Substitutions in a minibinder against a DUF1885 family protein

The target is a DUF1885 family protein from Bacillales: MSSSAYIKLVKTSSQETITIQEVKDLLEYYKAITAKTGDQVDWGYSKAAFPYEIKEYTQGDGKRLWLQSLDDRYNTILIGVGTETIQDADSTERIQSYIQLTLPENAAMGDKSKANEFCKFLAKKLQAELQLFNGRIMYFNGRK

The starting binder has 80 residues: DDDEILDKIHDIVAFLMAIAFHLEKLPKKDPKARIQRRILIKILEAIYKFLNNFDPNDPDTIELKEYSTYLINILKKLLQ

This is the structural model for those sequences.
């Protein structure tokens, strides 16, 4: 059974909407900053910090990211963006943008741990509301 | 502030997982690697015992115990 986590952009987030390219750029930044620390050691710290190759693919009319493992202890994380219509307390409708990370049925325990790390990184950068795979909700938008 | 403590333990275990996978790739009989595997097992066992102070039905507690047990089993097989 697959499971998903959601990074939801709220009114106090750093931006209202998010594109898959922006998500990719943030992950490339994470990969770049961890690679600089890894160049000084023999055991490949940069691979341990980001053990995936980022691939783009199209499903329907939208692009998604496929994080394909470079290491036997990892497999796959899938990432997409979406929107949904929600109602505010005054019954006003608004469109909420979100990032969805999905762990496929064959995901490894390493994928779940890394997906949690990526979720926290993205939510912090976007000052977003994070619903983790285990149902825990974390707030990075200045509210607790 | 149990949620904040469990969040920090998540960060620690994520780091230890990377170390464990690295130690798994070193030769089984390497004397230095065997010492490091034993030390990491003791650290993970201490984390597991510390987690017994939290609600056993808390999803984060359950998840962290699973990660710890998973890593301990990998490392112990390499010391057989």

The site comprises a target helix running through M109, K112, S113, E117 and K120, loop residues W43, D71, R73, Y74 and N134, and strand residue R136. The binder meets it with helices 1 and 3. All structures and binding effects here are computed estimates, untested by experiment. Each variant is built on and compared with the template, the best design so far.

The first variant is D60N, in helix 3, where the binder's aspartate hydrogen-bonds to target N134 and forms a salt bridge with R136. The predicted consequence for complex formation is a loss. N60 hydrogen-bonds to both partners, but a neutral amide probably cannot match the pull of a carboxylate on arginine. Binder E63 also loses its salt bridge to target K112.

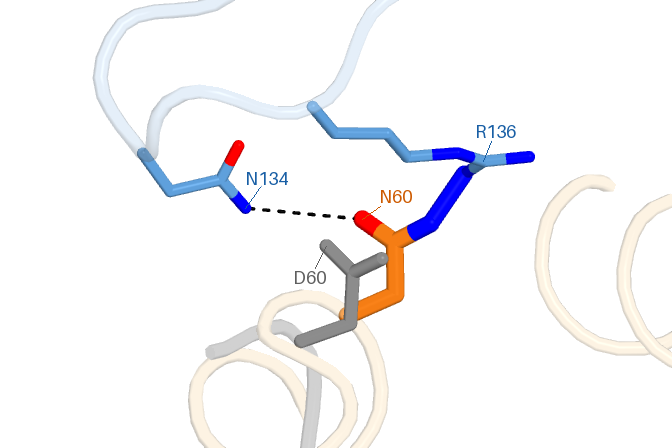
D60N beside target N134 and R136, with the old side chain in gray, the new one in orange and target residues in blue. Each close-up shows one of several predicted models, with close polar atoms joined by dashes; only those that persist from model to model count as bonds in the text.

E63R+Y67R changes two helix 3 residues. E63 pairs with target K112 and hydrogen-bonds to N134, while Y67 rests against M109 and S113. This variant should bind far less avidly than the template. No reliable bound arrangement emerges, so the new contacts are unknown, but two arginines near target K112 plausibly cause repulsion.

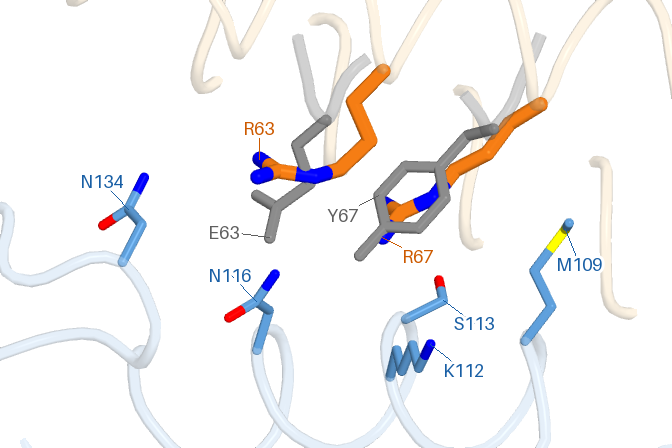
E63R+Y67R with target M109, K112, S113 and N134.

K25Q+E63K alters the helix 1 lysine that pairs with target D71 and the glutamate that pairs with target K112. If both are introduced, binding is expected to weaken sharply. The binder cannot be placed with confidence. Lysine facing lysine is a likely cause, although the missing charge at position 25 may contribute.

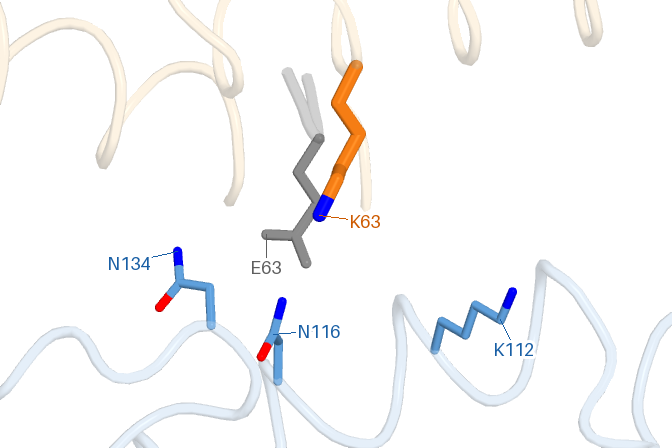
E63K with target K112, N116 and N134.

In A14S+A33I, helix 1 residue A14 lies against target E117, and A33 in helix 2 has no lasting target contact. The pair leaves predicted affinity about unchanged. S14 hydrogen-bonds to target S113 and E117, while binder D11 loses its salt bridge to K120.

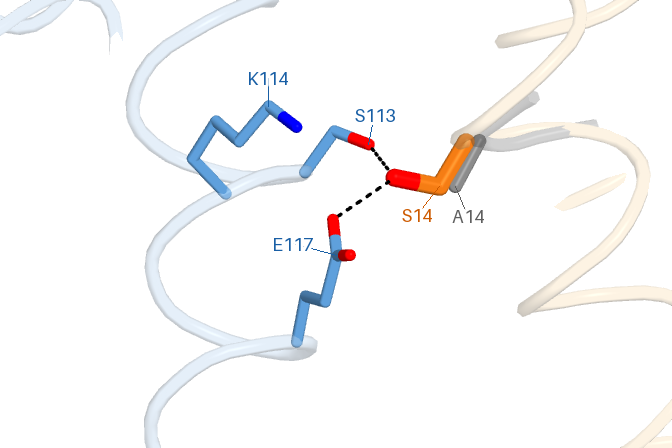
A14S with target S113, K114 and E117.

A14S alone changes only the alanine facing target E117. Once it is introduced, the modeled interaction persists essentially unaltered. Serine again bonds to S113 and E117, perhaps only repaying the cost of taking its hydroxyl out of water. The starting design remains the template.

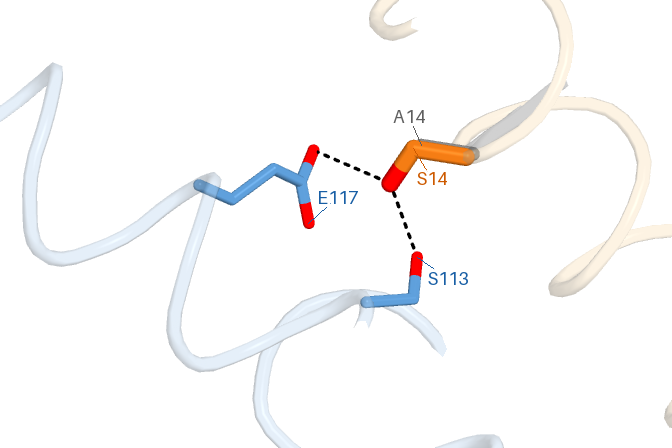
A14S with target S113 and E117.

D60Q+E63N puts amides in place of the acids that pair with target R136 and K112. The computed result is a large loss in complex formation. The bound position becomes uncertain, consistent with these basic target residues needing negative partners, though the two effects cannot be separated.

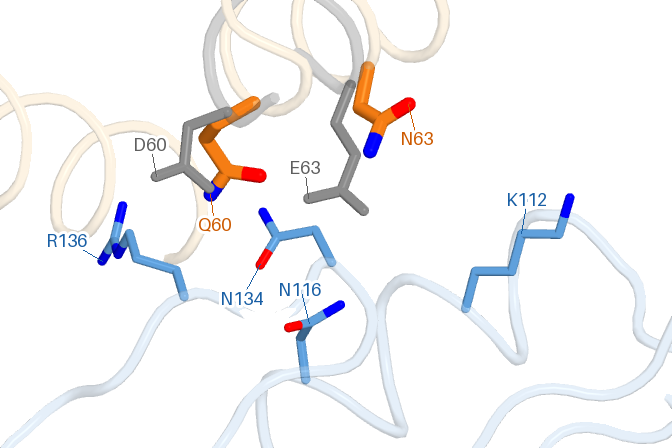
D60Q+E63N with target K112, N116, N134 and R136.

E24R+D60L replaces the helix 1 glutamate paired with target R73 and the aspartate paired with R136. This binder should hold the target much less avidly than the template. Modeling gives no dependable complex. Presumably R24 repels R73, and leucine offers R136 neither charge nor a side-chain hydrogen bond.

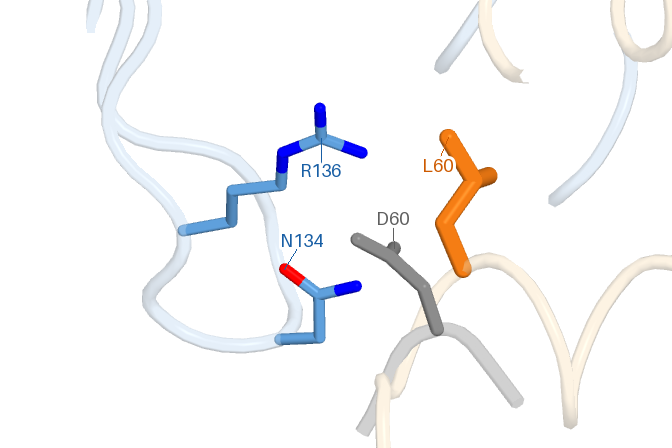
D60L with target N134 and R136.

Y67F removes the hydroxyl from the binder ring lying on target M109 and S113. With this substitution, binding is predicted to improve. F67 keeps those contacts and also packs against K112, suggesting that a plain hydrophobic ring fits better between the methionine and the lysine's hydrocarbon stem. This variant becomes the template.

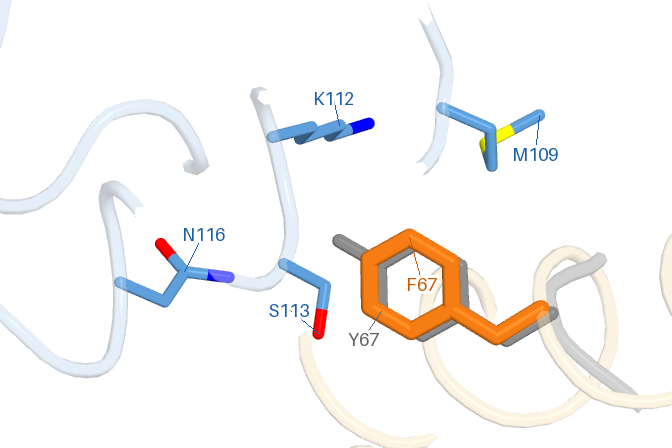
Y67F with target M109, K112, S113 and N116.

A18M+D60S changes a helix 1 alanine that only grazes target W43 and A48, along with the aspartate bound to N134 and R136. Together they raise predicted affinity. M18 reaches target Y45, A48 and K114, and S60 hydrogen-bonds to R136, while binder F15 and I19 lose their packing on Y45 and W43, respectively. Methionine may fill enough empty space to outweigh the missing salt bridge. Both substitutions are carried forward.

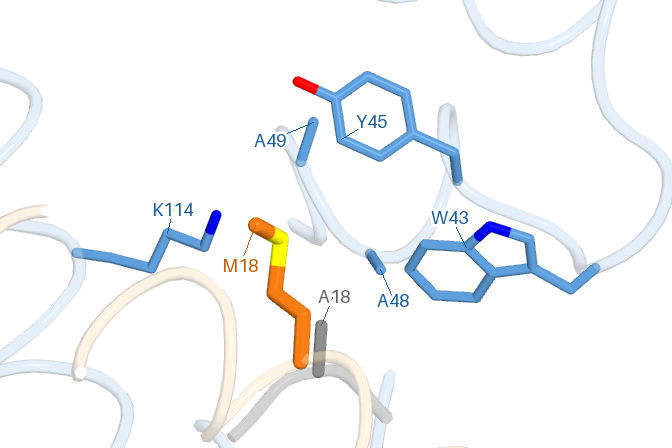
A18M with target W43, Y45, A48, A49 and K114.

H10F+M18E replaces that methionine, which sits against target Y45, A48 and K114, and a helix 1 histidine that brushes N116 and K120. Once they are introduced, the modeled interaction weakens. F10 packs against target S113 and N116. E18 forms a salt bridge with K114 but lies close to target E117, so repulsion and the burial of a charge may outweigh the new pairing.

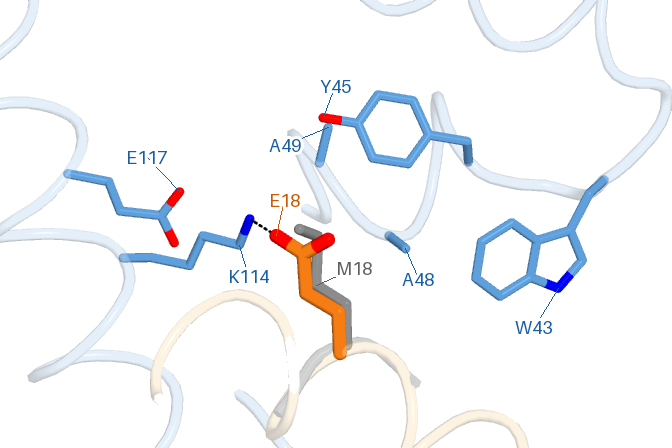
M18E with target Y45, A48, K114 and E117.

H10D+A46S changes the histidine at the fringe of target N116 and K120, plus a helix 2 alanine with no persistent target contact. The predicted effect on complex formation is a large loss. There is no trustworthy placement, and thus no contacts to explain it. Both new residues favor helices less than alanine does, so an effect on the binder's fold is possible.

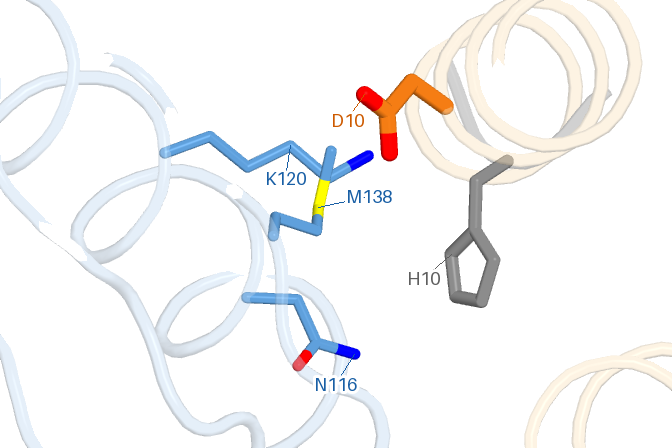
H10D, laid onto the earlier design's pose, with target N116, K120 and M138.

In H22V+F67S, helix 1 residue H22 leans on target W43 and hydrogen-bonds to its backbone, while F67 covers M109, K112 and S113. The variant should bind far less avidly than the template. V22 still touches W43 but lacks the hydrogen bond, and S67 hardly reaches M109. Losing the ring's buried surface is a likely cost, though either change could matter.

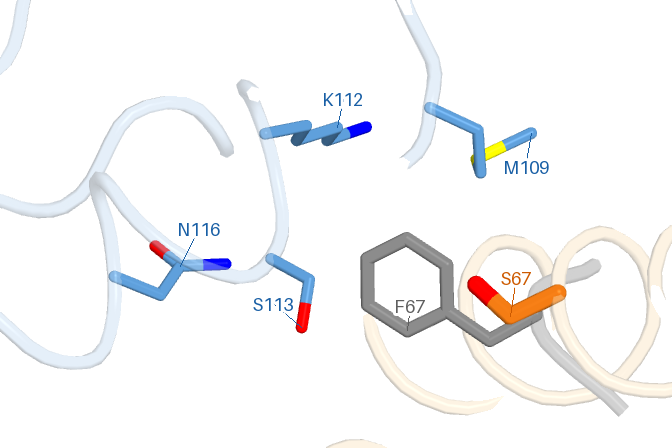
F67S with target M109, K112, S113 and N116.

I19T+E24T affects helix 1, where I19 skims target W43 and E24 pairs with R73. If both threonines are introduced, binding is expected to weaken greatly. T19 has no stable contact, T24 only hydrogen-bonds to R73, and binder Y70 and I74 lose contacts with that arginine. The glutamate may help hold R73 where helix 3 can reach it.

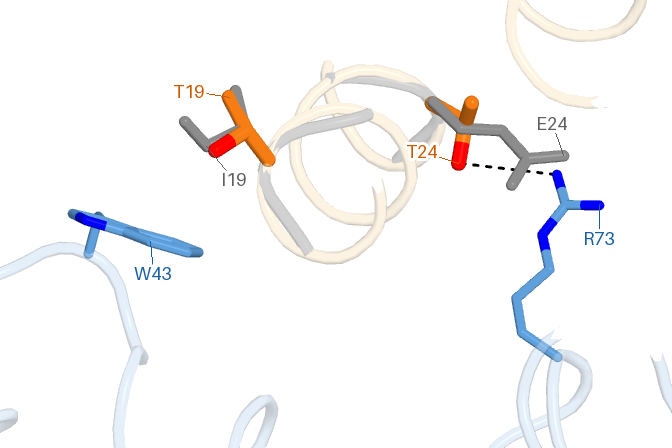
I19T+E24T with target W43 and R73.

S60D+T61V changes the serine hydrogen-bonded to target R136 and its helix 3 neighbor, which has no regular target contact. The pair raises computed affinity. D60 recovers its bond to N134 and its salt bridge with R136, and binder D7 now pairs with R136 too. V61 stays off the interface, so the restored charge is the likelier reason, though it is not isolated here. This variant becomes the template.

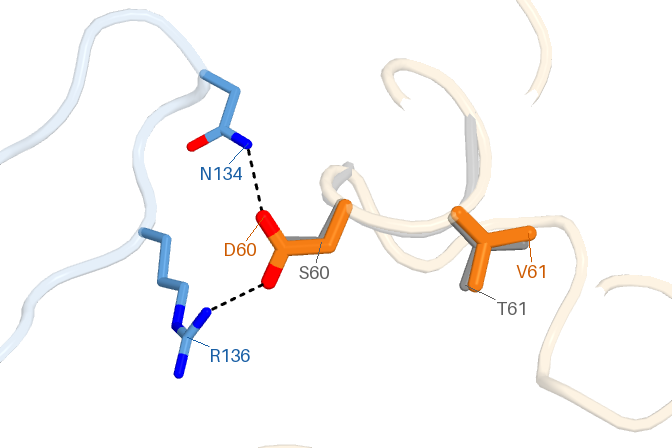
S60D+T61V with target N134 and R136.

A14R+H22Y enlarges the binder residues resting on target E117 and W43. With both in place, the predicted interaction weakens. R14 forms a salt bridge with E117 and Y22 stays on W43, but binder D7 loses its bridge to K120. The new ion pair may just be traded for another, and the contacts do not fully explain the decline.

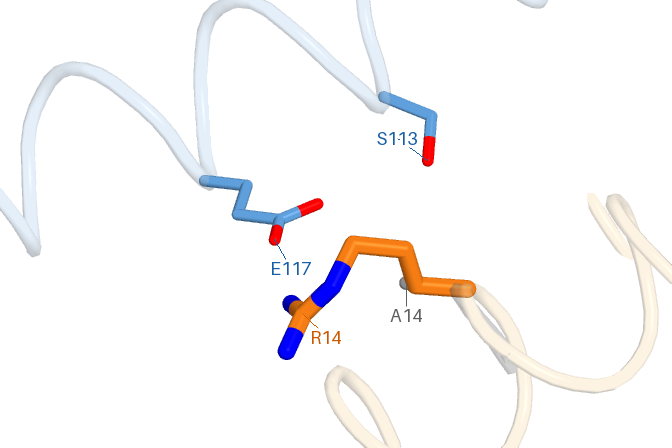
A14R with target S113 and E117.

M18Q+Y70W changes the methionine nestled among target Y45, A48, A49 and K114, and a helix 3 tyrosine lying on M109. The modeled consequence is a large loss of binding. W70 keeps M109, while Q18 hydrogen-bonds to K114 but gives up Y45 and A49. As with M18E, a polar group seems ill suited to this recess, although the bulkier tryptophan may share responsibility.

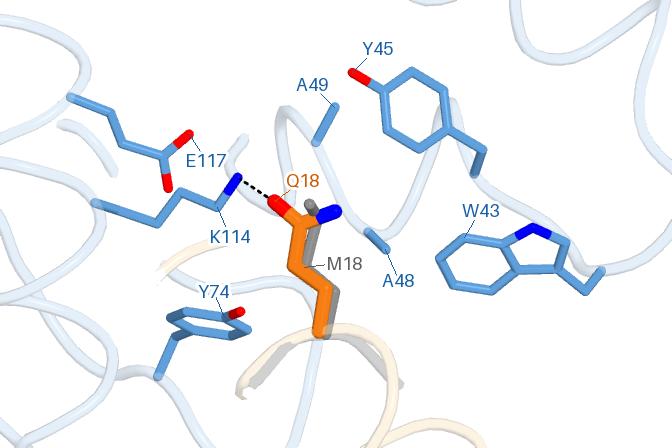
M18Q with target Y45, A48, A49 and K114.

H10D+F21Q replaces the histidine loosely touching target N116 and K120 and the helix 1 ring set against R73, Y74 and G110. This variant should bind much less avidly than the template. D10 pairs with K120, which binder D7 releases. Q21 still touches R73 and hydrogen-bonds to Y74, but no longer reaches G110. The polar gains probably cannot replace the aromatic packing and the original salt bridge.

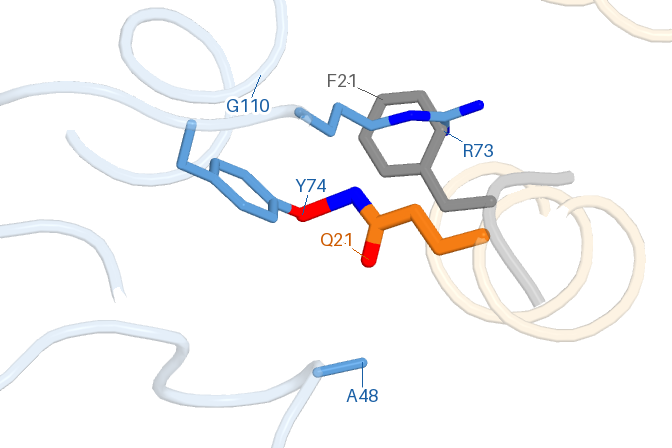
F21Q with target A48, R73, Y74 and G110.

The best design overall carries A18M+T61V+Y67F and is predicted to bind far better than the start: DDDEILDKIHDIVAFLMMIAFHLEKLPKKDPKARIQRRILIKILEAIYKFLNNFDPNDPDVIELKEFSTYLINILKKLLQ

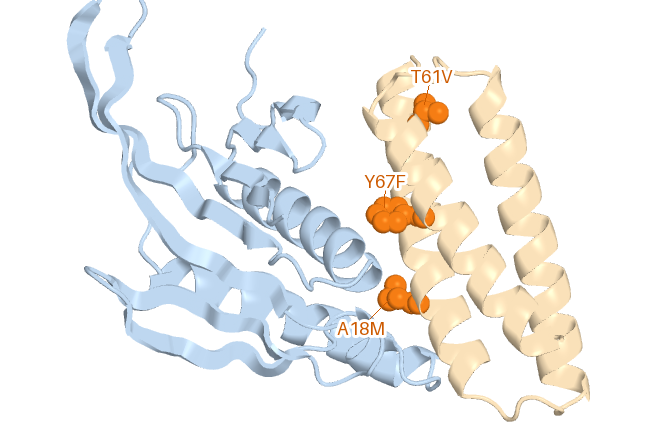
The final complex, with the target in pale blue, the binder in pale orange and the side chains of A18M+T61V+Y67F as orange spheres.

For this target, the predictions favor a hydrophobic center on binder helices 1 and 3. That means methionine at 18 against target Y45, A48, A49 and K114, phenylalanine at 21 against R73, Y74 and G110, and phenylalanine at 67 against M109, K112 and S113. Binder H22 on target W43 and Y70 on M109 flank this center, and position 14 accepts alanine or serine.

Around the center, the predictions favor complementary charges: binder D7 with target K120 and R136, E24 with R73, K25 with D71, D60 with R136, and E63 and E66 with K112. They disfavor neutralizing or reversing the acids at 24, 60 and 63, placing polar side chains at 18, 21 or 67, and putting aspartate at 10, although most of that evidence comes from paired substitutions. An added hydrogen bond or salt bridge tends not to improve predicted binding when it comes at the expense of existing packing or another ion pair.